Changing a nanobody against a bacterial SMI1/KNR4 family protein

The target is a bacterial SMI1/KNR4 family protein: MFKLRSISPNFFDKCIERKVEIKRFDKLPKLDNTYLLFLTKYQEIEVIPDIFLFGYETALNENKYLECNYAEISRYFWNIGRTGQGDEWFLSKIDNIIFYYDHDAGEYTRAGFKTLEINFSQFIQLALLCQDLEHLLDEGRGLADDIKNIFVNSVNSISCNLFNAYPFKYF

The starting nanobody, numbered sequentially rather than by an antibody scheme: QVQLQESGGGLVQAGGSLRLSCKASGITVEDYRMTWYRQAPGKERELVALIIGEDFTLTVDSVKGRFTISRDNVQNTVYLEMNNLKPEDTAVYYCNAYDSELSRHYWGQGTQVTVSS

Here is the predicted structure of the unmutated complex.
Amino acid sequence: MFKLRSISPNFFDKCIERKVEIKRFDKLPKLDNTYLLFLTKYQEIEVIPDIFLFGYETALNENKYLECNYAEISRYFWNIGRTGQGDEWFLSKIDNIIFYYDHDAGEYTRAGFKTLEINFSQFIQLALLCQDLEHLLDEGRGLADDIKNIFVNSVNSISCNLFNAYPFKYF
Amino acid sequence: QVQLQESGGGLVQAGGSLRLSCKASGITVEDYRMTWYRQAPGKERELVALIIGEDFTLTVDSVKGRFTISRDNVQNTVYLEMNNLKPEDTAVYYCNAYDSELSRHYWGQGTQVTVSS
Repeated sequence: MFKLRSISPNFFDKCIERKVEIKRFDKLPKLDNTYLLFLTKYQEIEVIPDIFLFGYETALNENKYLECNYAEISRYFWNIGRTGQGDEWFLSKIDNIIFYYDHDAGEYTRAGFKTLEINFSQFIQLALLCQDLEHLLDEGRGLADDIKNIFVNSVNSISCNLFNAYPFKYF
Repeated sequence: QVQLQESGGGLVQAGGSLRLSCKASGITVEDYRMTWYRQAPGKERELVALIIGEDFTLTVDSVKGRFTISRDNVQNTVYLEMNNLKPEDTAVYYCNAYDSELSRHYWGQGTQVTVSS
């Protein structure tokens, strides 16, 4: 059934609030407002194994490492999370588009980045669609071709060619 | 009001070179993510290269080392230098600017590149 859902309430209701909200943003660059809302009010969350979003302290620590060791990359990107395989998700500091880094390409280099060409809200919409598919697969049901087509069409309704751009294929 | 005009396409032999230009009006190219896409017949439009911010560029693996994106902020123009062209590079090439505040893409009309074997 793979329907696109707004992230409020469909994502934020799944999140656990921080005990103390972060009210001072002096350590944060200008970023997507929806991501900053998540980061400052909620704890880390694994939406699916390949989309794990860091909480505030982890995001700061990871991005401090990036700034100290890969300054030319840190100038353009903020690390927002990781995959189950240890690769990483980034927001562009310039235009808030989601990028992916595949460590099979080696150290952080400009050449190793790829983009999904979607913003944070669209990334969460994608993650929720993937979560629906994973739930279906966890029930032990095989995927008929019509179910696969519905999923592909729903992902691509977020952004053209998104199913192909997303690095993790279920089928 | 935003207009992107591509030029520089044409017919070229395999191994040859072309330089595409994208002249912009209604925006300042320095302020936008500027992207070249291409679309071959019967295929989906695919990203080829982008430039964003002061000097960050990205090219996809299939053209890495052969294509170079650049920008001239004085002329408000983005370029795609294409070297060692292959028949599989044959496509309509489109210039695109992305407005992140509006989540909107502006598209040019496209320029045809045809690489003969």

Every structure and outcome here is a computed prediction, untested by experiment.

1. What do I52F in CDR2 and H105R in CDR3 do together? They give a better predicted binder, which becomes the working design. The binder's Ile52 rests against target Ile94 and Asp95, whereas Phe52 reaches a largely hydrophobic patch of target Tyr76, Phe77, Ile94 and Phe99. Binder His105 has no steady partner, but Arg105 forms a salt bridge with target Glu117 and a hydrogen bond to its backbone. Either change, or both, could explain the gain.

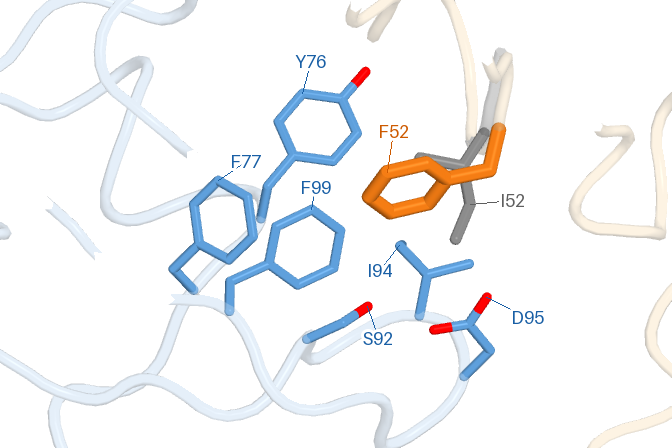
I52F beside target Tyr76, Phe77, Ile94 and Phe99, with the old side chain gray, the new one orange and target residues blue. Only one of the repeated predictions is pictured each time, with dashes for its possible hydrogen bonds; only those that persist from model to model count as bonds in the text.

2. Does S100A, which removes a hydroxyl from CDR3, matter? The variant ranks about the same, and the working design keeps serine. Both side chains lie against target Asp95. A salt bridge from binder Asp55 to target Arg75 disappears without evident cost.

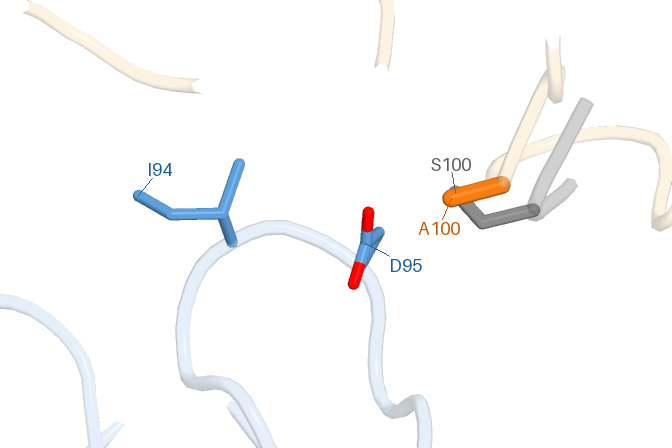
S100A near target Ile94 and Asp95.

3. What happens with F52Q in CDR2? The result is a far poorer predicted binder, and Phe52 stays. The variant cannot be placed on the target with confidence. A flexible, polar amide is probably a poor substitute for a ring against the target's hydrophobic patch.

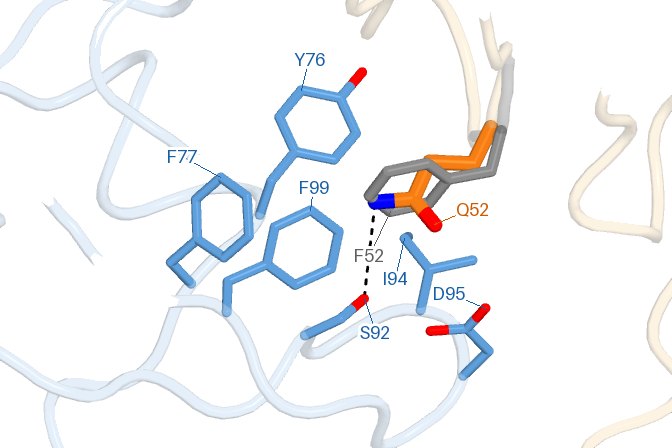
F52Q with target Tyr76, Phe77, Ile94 and Phe99.

4. How does CDR3 take Y98N and S100R together? The pair ranks lower and is dropped. Binder Tyr98 lies against target Asp95 and Ile97, while the shorter Asn98 only grazes Asp95. Binder Arg100 trades serine's contact with Asp95 for a hydrogen bond to the backbone of target Ile94. Lost ring packing may matter, but this step cannot separate the changes.

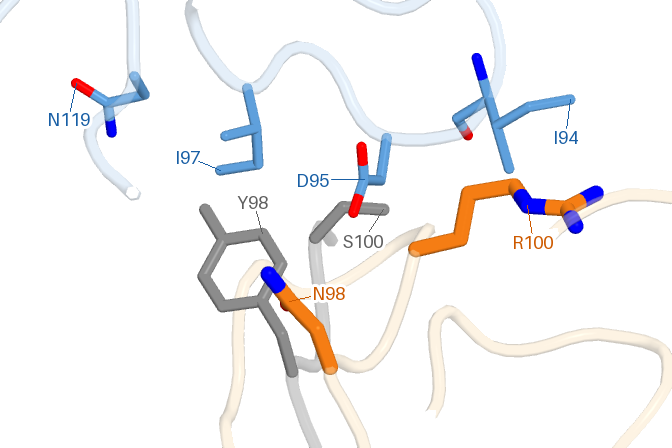
Y98N and S100R near target Ile94, Asp95 and Ile97.

5. What comes of F56S in CDR2? It is predicted to destabilize the complex greatly, so Phe56 remains. The binder's ring sits against target Tyr76, Phe77 and Arg110, and with serine no reliable binding arrangement emerges. Serine is probably too small and polar to cover that surface.

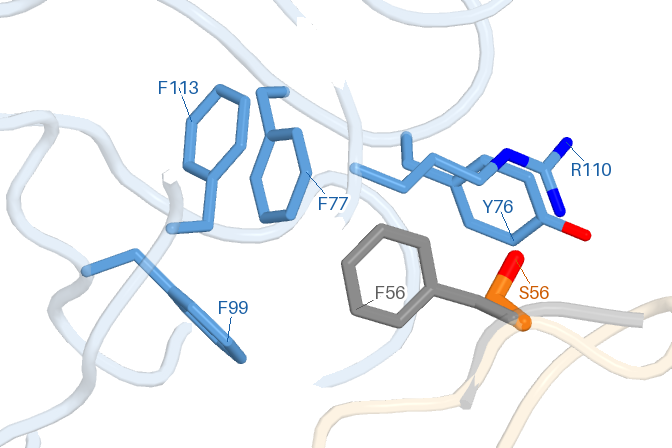
F56S laid onto the earlier design's pose, with target Tyr76, Phe77 and Arg110.

6. Where does S103N in CDR3 leave the design? It ranks higher, and the change joins the working design. Binder Ser103 only brushes target Asn119, whereas Asn103 forms a hydrogen bond with it. The extra reach plausibly lets the amides pair, since each can donate and accept hydrogen bonds.

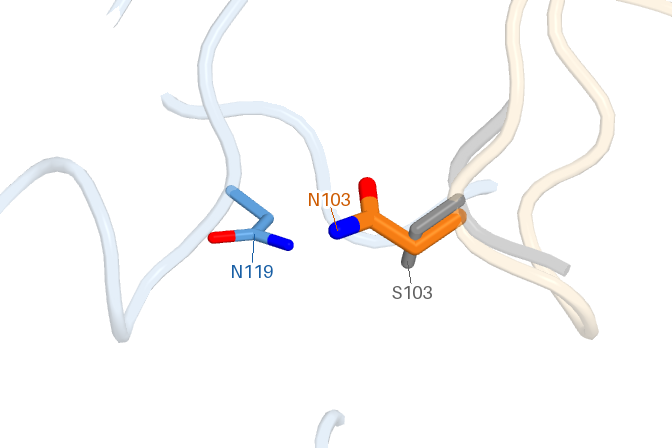
S103N beside target Asn119.

7. What does S100A do now that the binder carries Asn103? It ranks far lower, and serine stays. Alanine still touches target Asp95, but binder Asn103 loses its bond to target Asn119, and binder Arg33 leaves target Phe99. The same change is neutral in step 2, so its effect seems to depend on the surrounding loop. The contact at position 100 itself does not explain the drop.

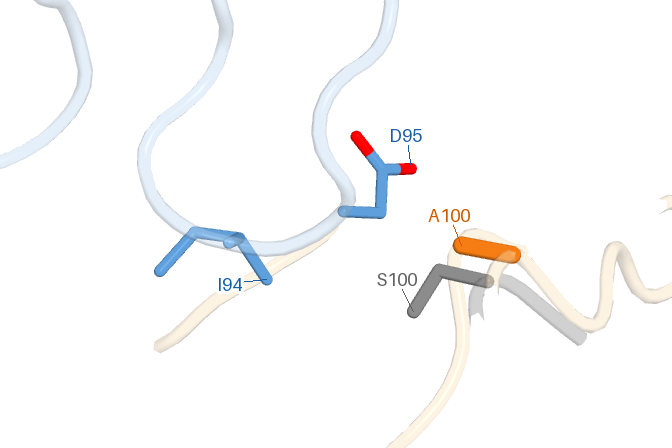
S100A with target Ile94 and Asp95.

8. How does D55W in CDR2 fare? It makes a much poorer predicted binder and is set aside. Tryptophan keeps the backbone hydrogen bonds to target Tyr76 and Arg110 and rests against both, as well as target Glu72. However, aspartate's side-chain hydrogen bond to Tyr76 and salt bridge with Arg110 are gone. Added bulk apparently cannot replace these polar contacts.

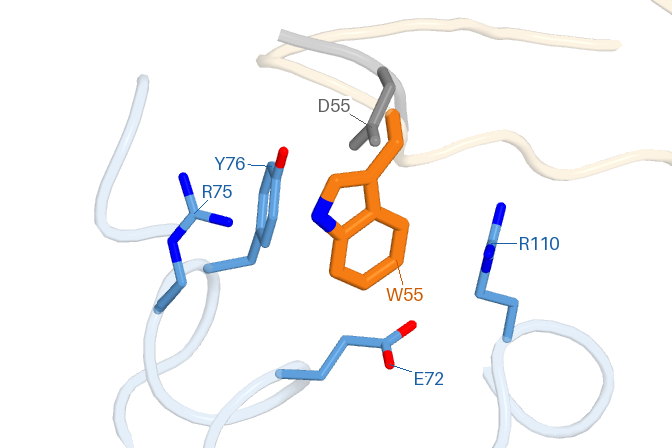
D55W among target Glu72, Arg75, Tyr76 and Arg110.

9. What if CDR3 takes both Y98L and R105L? The pair is predicted to destabilize the complex strongly, and neither is kept. Binder Leu98 still meets target Asp95 and Ile97, but Leu105 loses arginine's salt bridge and hydrogen bond with target Glu117. Binder Arg33 also loses packing against the target. The missing charge is a plausible cause, though neither change is tested alone.

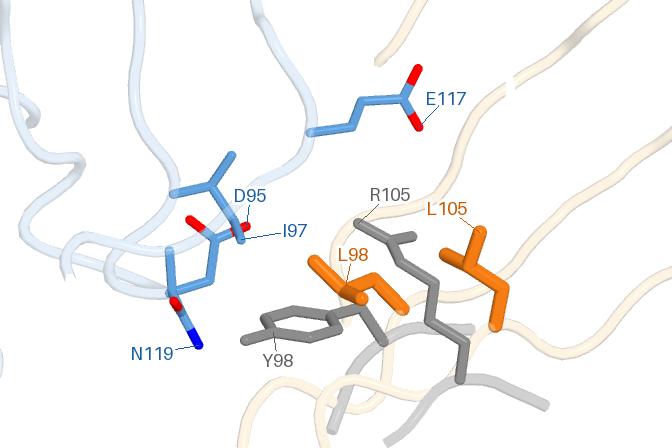
Y98L and R105L with target Asp95, Ile97 and Glu117.

10. What is the effect of T35E in CDR1? The variant ranks lower, so threonine stays. Binder Thr35 just reaches target Glu117, and glutamate puts another negative charge close to it, probably causing repulsion. The hydrogen bonds from binder Asn103 and Arg105 to the target are also lost.

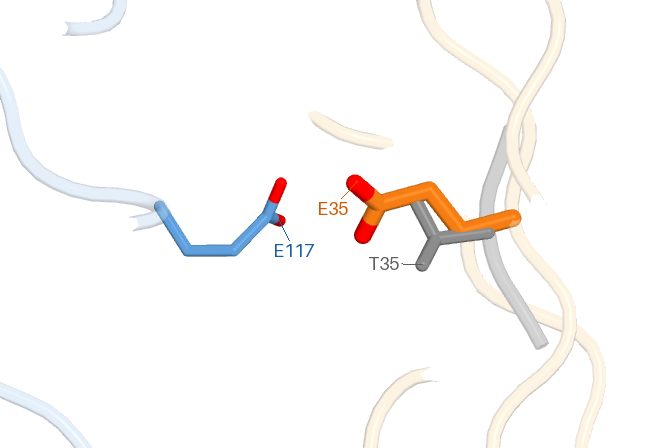
T35E beside target Glu117.

11. How does a different ring do in CDR2, with F52H? It ranks far lower, and phenylalanine is retained. Histidine keeps contact with target Ile94 and adds a hydrogen bond to target Ser92, but gives up packing against target Tyr76 and Phe99. Together with step 3, this suggests that the site favors a large nonpolar surface over a polar group.

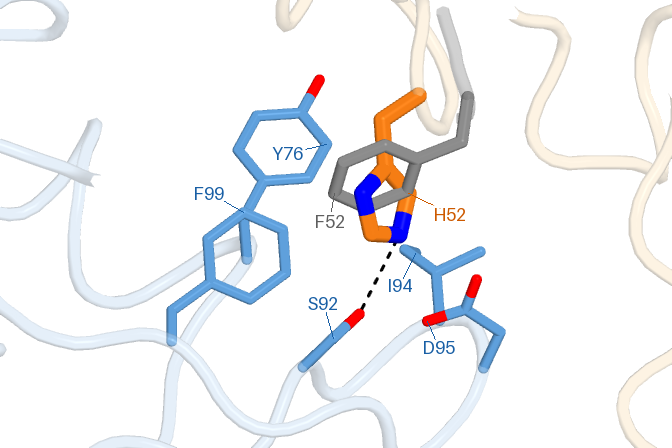
F52H with target Tyr76, Ser92, Ile94 and Phe99.

12. What follows from adding a charge to CDR2 with L58E? Predicted binding is essentially unchanged, and the working design keeps leucine. Binder Leu58 contacts target Phe99 and Phe113. Glutamate instead lies along target Lys114 and Thr115, with a hydrogen bond to the latter's backbone. The new contacts may roughly offset the lost hydrophobic ones.

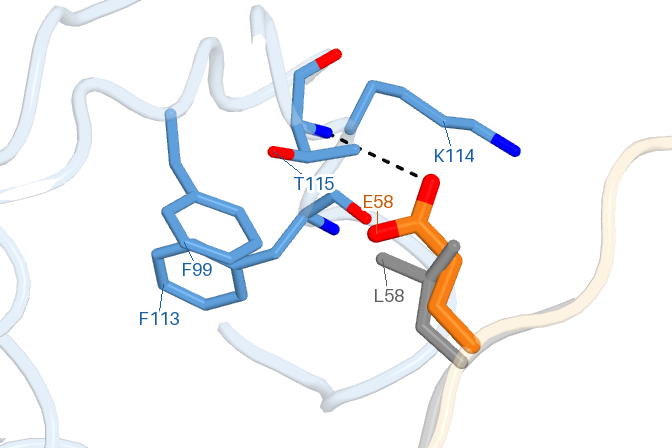
L58E near target Phe99, Phe113, Lys114 and Thr115.

13. Does shortening a CDR2 acid with E54D make a difference? The ranking holds about level, and Glu54 stays in the binder. Either acid forms a salt bridge with target Arg75 and a backbone hydrogen bond to target Tyr76, so both lengths seem to fit.

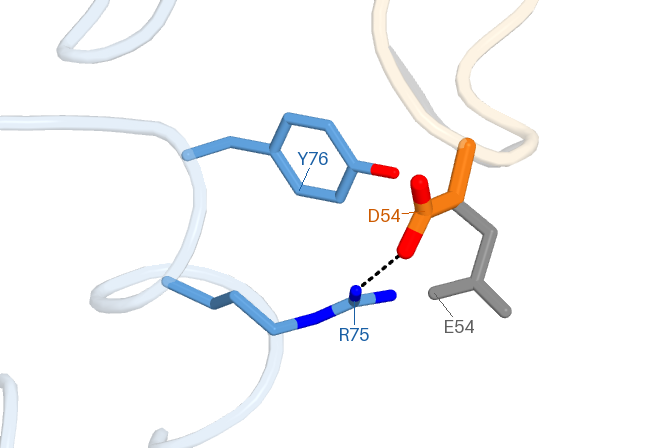
E54D beside target Arg75 and Tyr76.

14. What about L50V in CDR2? It is predicted to stabilize the complex and enters the working design. Leucine only skims target Thr115 and Glu117, and valine skims just Glu117, so direct contacts explain little. Elsewhere, binder Arg33 gains a hydrogen bond to target Thr115, and binder Tyr37 meets target Cys160. The smaller side chain may give its neighbors room to settle.

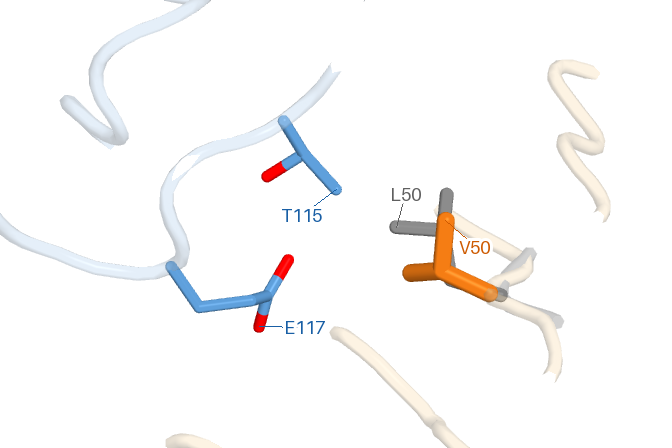
L50V near target Thr115 and Glu117.

15. How does CDR1 respond to R33Y? The variant is a far poorer predicted binder, with no dependable placement on the target, and is discarded. Binder Arg33 lies against target Asp95, Ile97 and Phe99, forms salt bridges with Asp95 and Glu117, and donates a hydrogen bond to Thr115. Tyrosine lacks the positive charge and probably cannot serve this mixed acidic and hydrophobic surface.

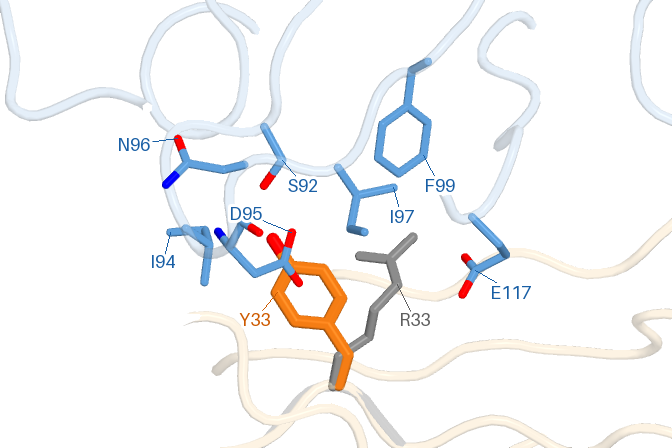
R33Y laid onto the earlier design's pose, with target Asp95, Ile97, Phe99 and Glu117.

16. What does G53Y, which adds a ring to CDR2, bring? It ranks much lower, and glycine stays. Glycine makes only glancing contact with target Tyr76 and Ile94. Tyrosine presses against both and against target Arg75, to which it also forms a hydrogen bond. Yet binder Phe52 loses target Tyr76 and Phe77, and binder Glu54 loses its salt bridge with Arg75, suggesting that the new ring crowds its neighbors.

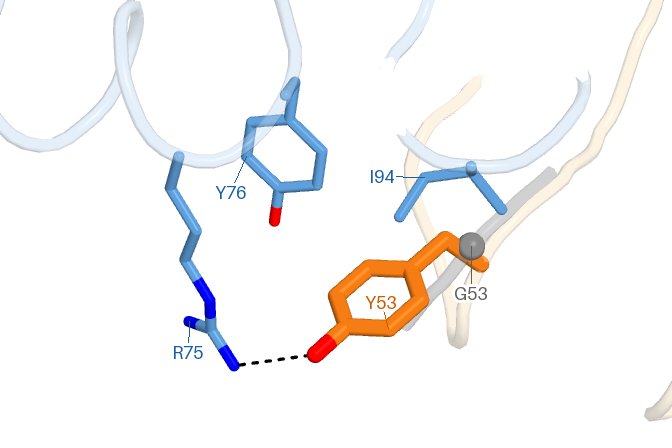
G53Y among target Arg75, Tyr76 and Ile94.

The best design carries I52F, H105R, S103N and L50V. It ranks far higher than the starting nanobody, and its interface is predicted with confidence.

Its sequence: QVQLQESGGGLVQAGGSLRLSCKASGITVEDYRMTWYRQAPGKERELVAVIFGEDFTLTVDSVKGRFTISRDNVQNTVYLEMNNLKPEDTAVYYCNAYDSELNRRYWGQGTQVTVSS

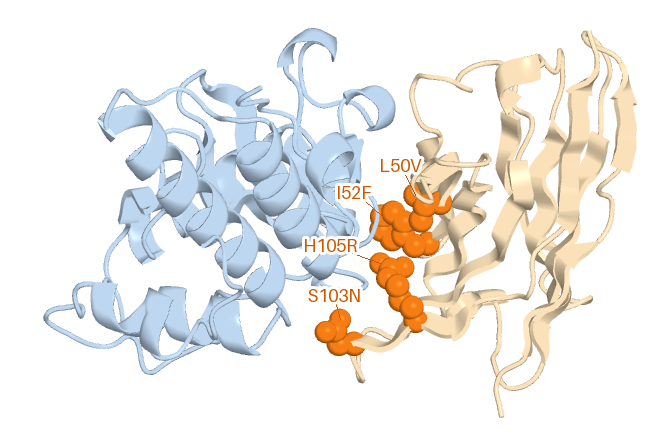
The whole final complex, with the target pale blue, the binder pale orange and the side chains that differ from the start as orange spheres.

What does this target want from a binder? The predictions favor nonpolar aromatic rings at binder positions 52 and 56, covering the patch around target Tyr76 and Phe77. Beside them, they favor acids at 54 and 55, facing target Arg75 and Arg110. The target's acidic Asp95 and Glu117 suit the binder's Arg33, and Glu117 probably suits its Arg105 too, although that position is never changed alone. Smaller binder residues also count: the predictions prefer asparagine at 103 to reach target Asn119, serine at 100 alongside it, valine at 50 and glycine at 53. Position 58 accepts leucine or glutamate.

The predictions argue against polar replacements for the binder's rings at 52 and 56, bulky rings at 33, 53 or 55, and a negative charge at 35, next to target Glu117. They also suggest judging a new side chain by what its neighbors lose as well as by the contacts it adds.